Student: The target is a bacterial UBP-type domain-containing protein, possibly just one domain of it.

Target sequence: MAQECAHLDQIRITDTDKHVCEDCVKTGSSWVHLRLCLSCGHVGCCDSSPNRHASKHFITSGHPLVRSIEAGESWVWCYVDRVVAGELAE

Starting nanobody, numbered sequentially along the chain: QVQLVESGGGLVQAGDSLRLSCAASGRTSSIYYEGWFRQAPGKERERVASIFVSSGTTDYADSVKGRFTISRDNAKRTLYLQMNTLKPEDTAVYYCAALDRYNRWYWGQGTQVTVSS

Predicted starting complex, target first:
């Protein structure tokens, strides 16, 4: 299940009304699933997507935590610790 | 399917205004995000303005903020782009685009906007 993660104090934002990949829409590109950066609120596409914008956002920003914003999913992923760091309620 | 048809492009002078329209038809109930894109010769297509259908939340490219306004008439299924204070740099083919709940893009044929100095 969830493992201990040293980065949970970096959570600032937990929800969004923006259900698009913010980078993909600038060029009219497509994605598979969306991830919300819990530090700054960036919405990026998952690693199964052609552009992998959520992982690219981690690389450039250093923000460690994303949540899934797909319906029925509540998990939080930590890129730094490479673990599911918990779940967030709607 | 969704069909999008743009109108309102043309040749204008710098400082002029134009209003672009995009009529949507077909299975439009699944569309949740709409926008205007433009492509100038030798450049990549870029988003100019966008709107979320349900919330009405808008976003704009920095180069057009304060000059362009996106709006939507839900009853007519029509998307608008009001373009004020046009500059030669705004010269491009303008495309209407819509995104459905399956993350598929639908595109209009494009309308030419040419701004002469």

Tutor: None of these binders has been made or tested, so every structure and outcome is a computed prediction.

Student: What happens in the first round, with Y33M and W105Q in the binder?

Tutor: The design ranks far worse. In the starting binder, Tyr33 in CDR1 rests against the target's Val20 and Val25. Trp105 in CDR3 lies over the target's Val25 and Gly28 and hydrogen-bonds to the backbone of Gly28 and Ser29. With both rings replaced by flexible chains, no reliable binding arrangement emerges, and either mutation could be responsible.

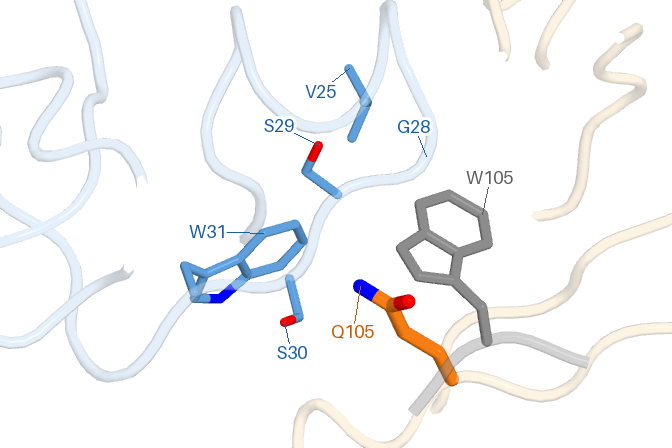
W105Q near the target's Val25, Gly28 and Ser29, with the old side chain gray, the new one orange and target residues blue. Only one of the repeated predictions is pictured each time, with dashes for its possible hydrogen bonds; the description keeps to bonds found in a majority of the models.

Student: Back on the starting design, what about F52Q with W105N?

Tutor: Far worse is the result, and the binder's placement is uncertain. Its Phe52, in CDR2, normally leans on the target's Lys18 and Val20. Small polar amides probably cannot replace the broad surfaces of Phe52 and Trp105, though their effects are not separable here.

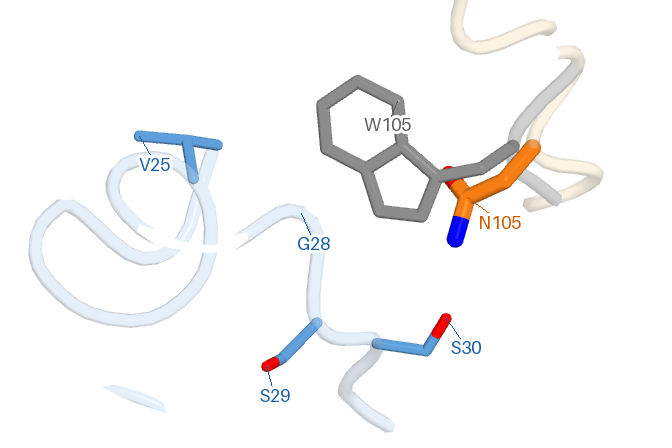
W105N laid onto the earlier design's pose, beside the target's Val25, Gly28 and Ser29.

Student: And L99P together with N103I, both in CDR3?

Tutor: That pair ranks far worse. The binder's Leu99 and Asn103 both touch the target's Trp31, but the variant has no dependable fit to inspect. Proline restricts the backbone and isoleucine branches close to it, so either might distort the loop.

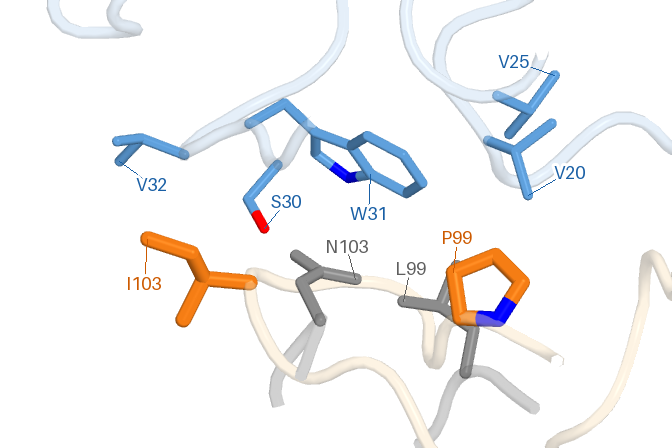
L99P and N103I around the target's Ser30, Trp31 and Val32.

Student: How does N103R do by itself?

Tutor: It ranks better and becomes the best design so far. Asn103 simply lay against the target's Trp31. Arginine keeps that contact and adds hydrogen bonds to the backbone of the target's Trp31 and Val32. Its length and hydrogen-bond donors plausibly let it reach backbone oxygens that asparagine misses.

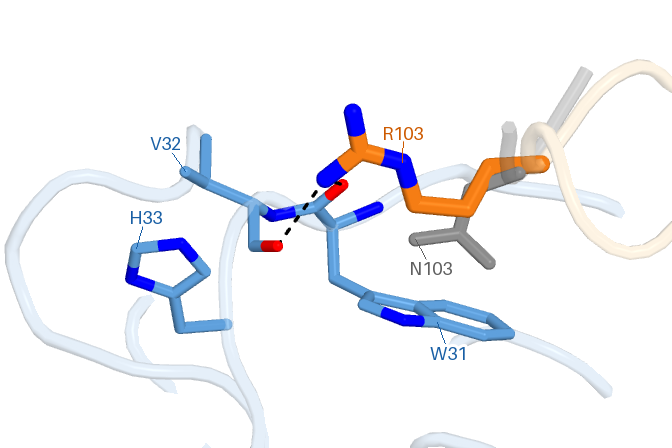
N103R beside the target's Trp31, Val32 and His33.

Student: From that design, what do R103N and W105H give?

Tutor: They rank far worse, with no trustworthy model of the complex. Returning to Asn103 gives up the residue that bonded to the target's Trp31 and Val32 backbone. Yet the starting design had Asn103 and a defined interface, which points to His105 as a further problem. Its smaller ring may not span the target's Val25 and Gly28.

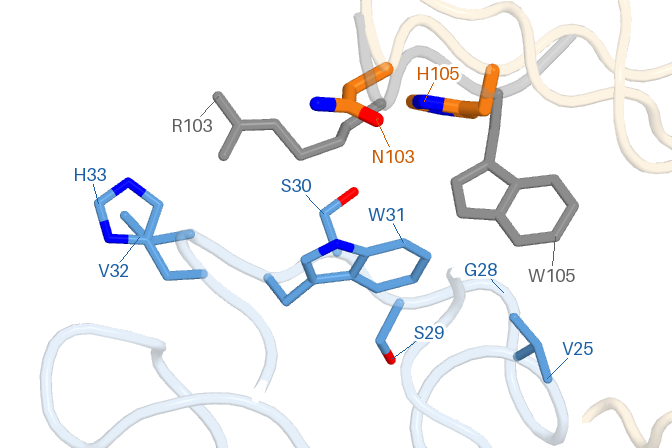
R103N and W105H laid onto the earlier design's pose, along the target's Val25 and Gly28 to His33.

Student: What does Y33D do to the Arg103 design?

Tutor: This single mutation makes it rank far worse, and the predictions cannot settle on how it binds. The binder's Tyr33 covered the target's Val20 and Val25. Aspartate offers those nonpolar side chains little surface and brings a charge that is likely costly to bury.

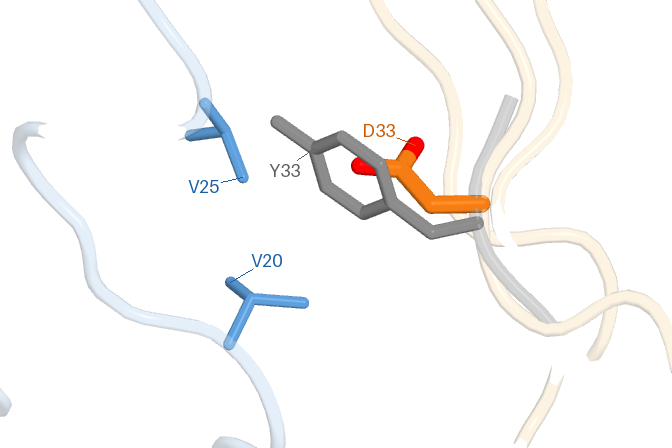
Y33D next to the target's Val20 and Val25.

Student: Suppose the mutations are Y32K and F52Q?

Tutor: The ranking is far worse. The binder's Tyr32, in CDR1, hydrogen-bonded to the target's His19 backbone and shared the target's Val20 with binder Phe52. No convincing arrangement remains. Removing both rings from around that valine is a reasonable explanation, but neither mutation is tried alone.

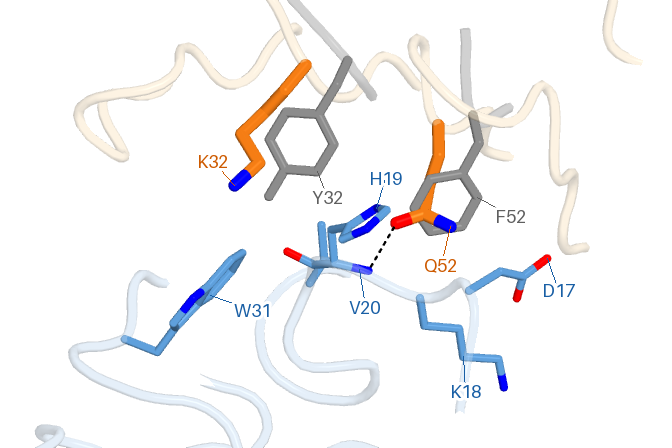
Y32K and F52Q near the target's Lys18, His19 and Val20.

Student: Next come T57K and R103G. How do they fare?

Tutor: They rank worse, so the Arg103 design stays. The binder's Thr57, in CDR2, had no consistent contact, while Lys57 brings a positive charge near the target's Lys18. Gly103 only grazes the target's Ser30, giving up arginine's interactions with Trp31 and Val32. Repulsion and lost contact may both contribute.

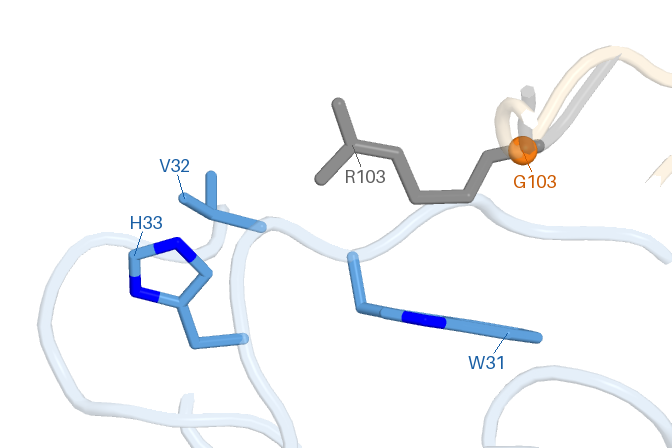
R103G beside the target's Trp31, Val32 and His33.

Student: What about W105F alone?

Tutor: It ranks far worse. The binder's Phe105 touches the target's Trp31 instead of Val25 and Gly28, and the hydrogen bonds to the Gly28 and Ser29 backbone disappear. The binder's framework Arg47 gains contact with the target's Val25, evidently without compensating. Phenylalanine lacks tryptophan's second ring and its NH donor, so being aromatic seems insufficient here.

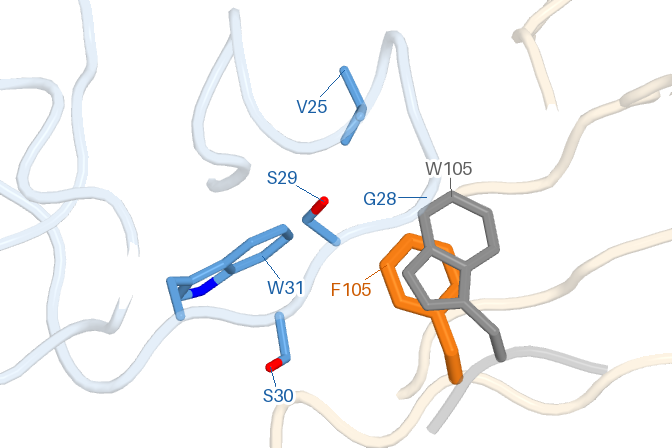
W105F among the target's Val25, Gly28, Ser29 and Trp31.

Student: And if Y33F accompanies W105F?

Tutor: Against the best design so far, that also ranks far worse. W105F alone still gave a defined complex, whereas this pair does not. The extra difference is the hydroxyl of binder residue 33, whose ring sat against the target's Val20 and Val25. It may matter in an already compromised interface, though the contacts do not show why.

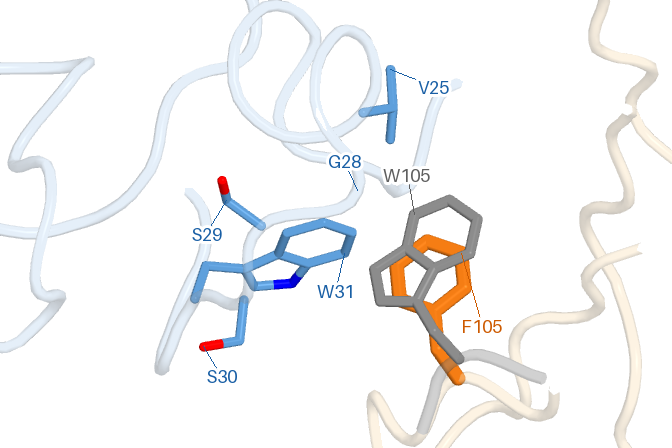
W105F with the target's Val25 and Gly28 to Trp31.

Student: How do Y33N and L99Y turn out?

Tutor: This variant ranks far worse and cannot be placed on the target with confidence. Asparagine shrinks the binder side chain facing the target's Val20 and Val25 and makes it more polar. Tyrosine adds bulk where the binder's Leu99 met the target's Trp31. Lost cover and crowding are both possible causes.

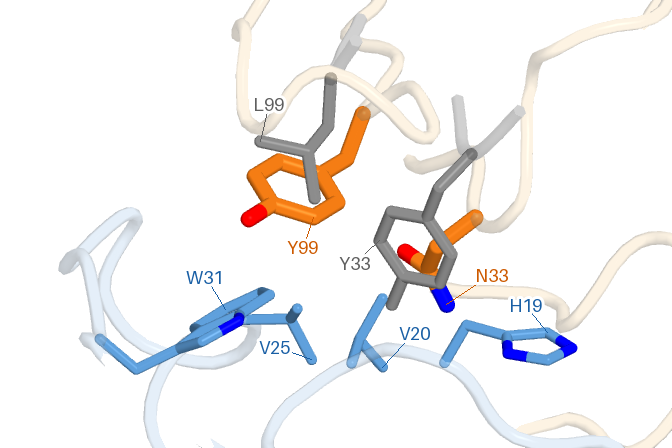
Y33N and L99Y near the target's Val20, Val25 and Trp31.

Student: What comes of Y32F with R103Y?

Tutor: The pair ranks better and is carried forward as the best design so far. The binder's Phe32 gives up the hydrogen bond to the target's His19 backbone but nestles against His19 and Val20. Tyr103 trades arginine's backbone bonds for a broader fit against the target's Trp31, Val32, Leu34 and Glu70, plus a hydrogen bond to Glu70. The binder's Arg47 also gains contact with the target's Val25.

A ring tipped with a hydroxyl suits a nonpolar patch bordered by an acid, so Tyr103 is an attractive explanation. Since the mutations arrive together, though, the credit cannot be assigned.

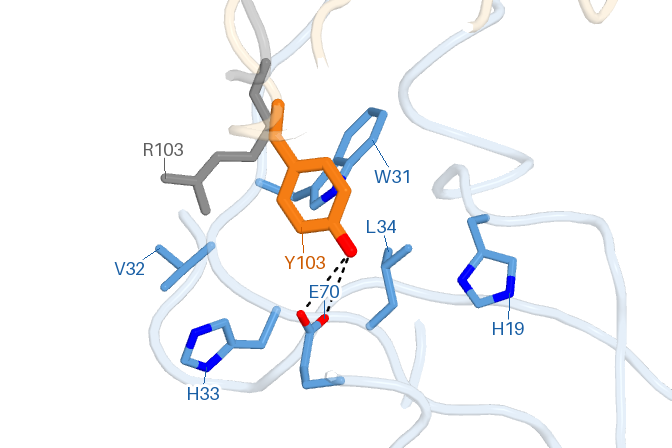
R103Y with the target's Trp31, Val32, Leu34 and Glu70.

Student: Starting from Phe32 and Tyr103, what do Y103A and W105Y do?

Tutor: Together they rank far worse. The binder's Ala103 reaches only the target's Trp31, leaving Val32, Leu34 and Glu70 behind. Tyr105 meets the target's Gly28 and Ser29 and keeps a bond to the Ser29 backbone, but loses Val25 and the Gly28 hydrogen bond. Both positions appear to do only part of their former job.

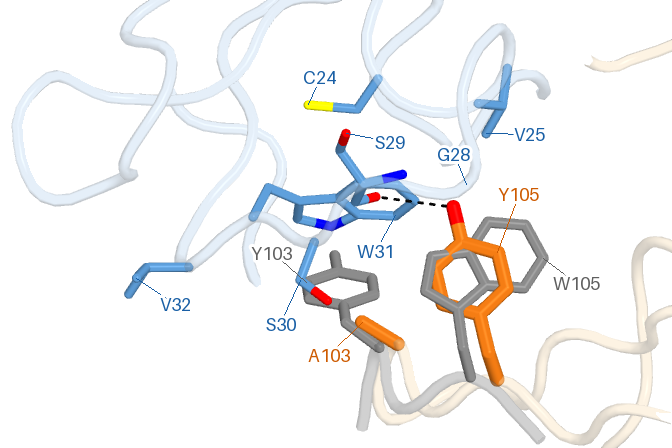
Y103A and W105Y along the target's Val25 and Gly28 to Val32.

Student: And Y103L with W105Y?

Tutor: Again the design ranks far worse than the best so far. Leucine, though larger than alanine, still contacts only the target's Trp31, and the binder's Tyr105 behaves as before. Elsewhere, binder Phe32 leaves target His19, binder Arg47 leaves target Val25, and the framework's Arg45 loses a hydrogen bond to the target's Thr27 backbone. Extra nonpolar bulk at 103 does not rescue this combination.

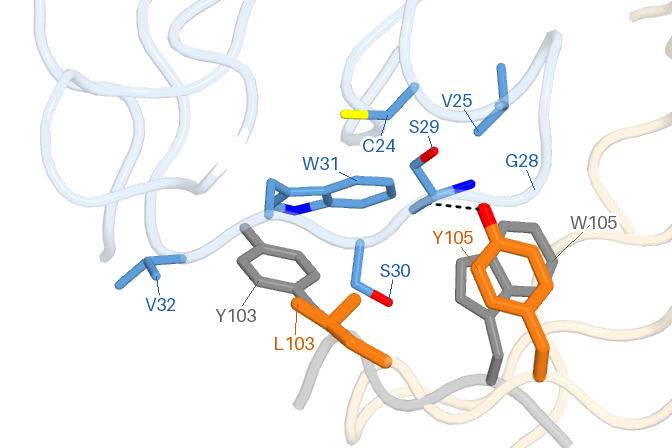
Y103L and W105Y along the target's Val25 and Gly28 to Val32.

Student: Where do F52M and Y103H land?

Tutor: They rank worse. The binder's Met52 just brushes the target's Val20, where phenylalanine met both Lys18 and Val20. His103 stays against the target's Trp31 and hydrogen-bonds with it and Ser30, but no longer reaches Val32, Leu34 or Glu70. The binder's Arg45 bond to target Thr27 and its Arg47 contact with target Val25 also go. The new hydrogen bonds apparently cannot offset these combined losses.

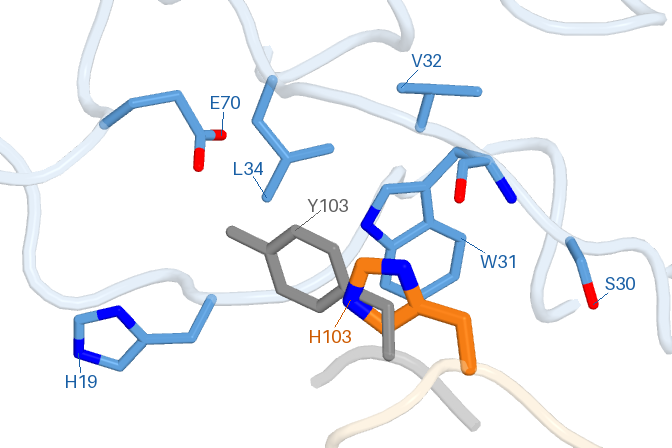
Y103H among the target's Ser30, Trp31, Val32, Leu34 and Glu70.

Student: What is the effect of Y103F alone?

Tutor: A far worse ranking, with the binding arrangement left unresolved. The only thing removed is the binder's Tyr103 hydroxyl, suggesting that its bond to the target's Glu70 helps seat the ring. That cannot be the whole explanation, because other residues at 103 give defined complexes without this bond.

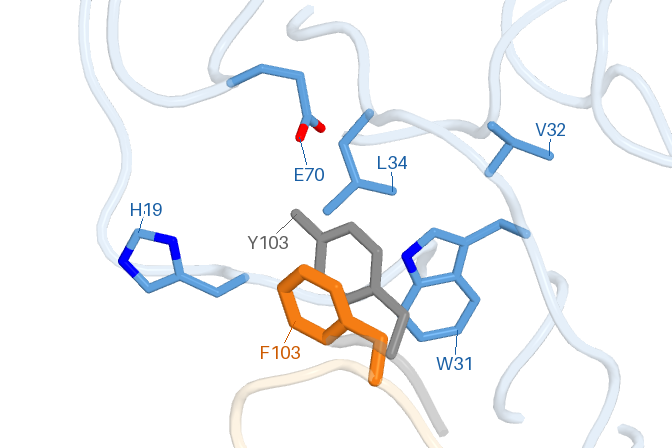
Y103F near the target's Trp31, Val32, Leu34 and Glu70.

Student: What about Y33F combined with Y103W?

Tutor: That combination ranks far worse. The binder's Phe33 still covers the target's Val20 and Val25. Trp103 keeps tyrosine's neighbors on the target, adds His33 and bonds to the His19 backbone, but the Glu70 hydrogen bond is gone, as is binder Arg47's contact with target Val25. Those losses or the missing hydroxyl at 33 could matter, but the contacts do not readily explain so large a drop.

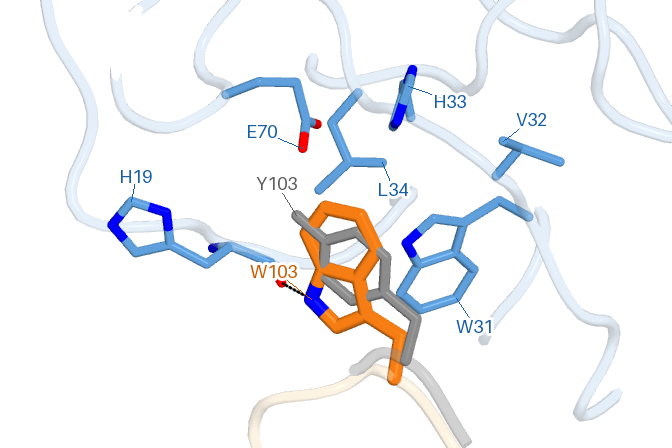
Y103W with the target's His19, Trp31 to Leu34, and Glu70.

Student: Which design is best overall?

Tutor: The one from round twelve, carrying Y32F and N103Y relative to the start. It ranks far better than the starting nanobody, and its interface is predicted with confidence.

Final sequence: QVQLVESGGGLVQAGDSLRLSCAASGRTSSIFYEGWFRQAPGKERERVASIFVSSGTTDYADSVKGRFTISRDNAKRTLYLQMNTLKPEDTAVYYCAALDRYYRWYWGQGTQVTVSS

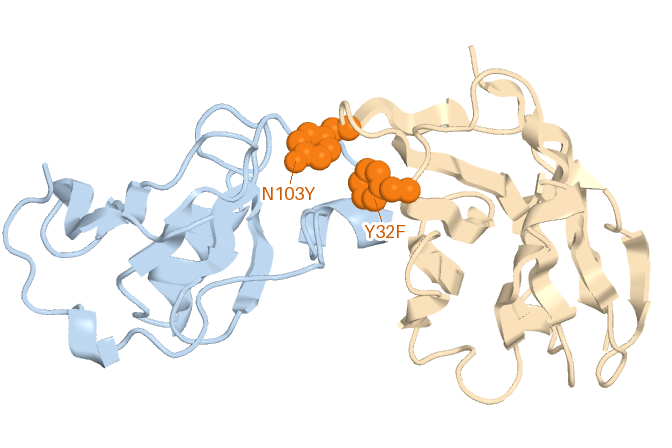
The whole final complex, with the target pale blue, the binder pale orange and the changed side chains, Y32F and N103Y, as orange spheres.

Student: So what does this target want from a binder?

Tutor: The predictions favor aromatic side chains over its exposed nonpolar patches, with well-placed hydrogen bonds alongside. The binder's Phe32, Tyr33 and Phe52 surround the target's Val20, with Tyr33 extending to Val25. Trp105 lies across the target's Val25 and Gly28 and bonds to the Gly28 and Ser29 backbone. Every variant replacing it ranks far worse, including phenylalanine alone.

At binder position 103, arginine improves on asparagine, and the best design has tyrosine, reaching from the target's Trp31 to Leu34 and bonding to Glu70. The binder's Leu99 also meets Trp31. Framework residues Phe37, Arg45, Arg47 and Trp107 hold the target's stretch from Val25 to Gly28, though none is varied.

The predictions argue against aspartate at binder position 33 and against dropping the hydroxyl of Tyr103. Less certainly, because these come only in pairs, they disfavor polar replacements at 32 and 52, proline or tyrosine at 99, and a positive charge at 57 near the target's Lys18.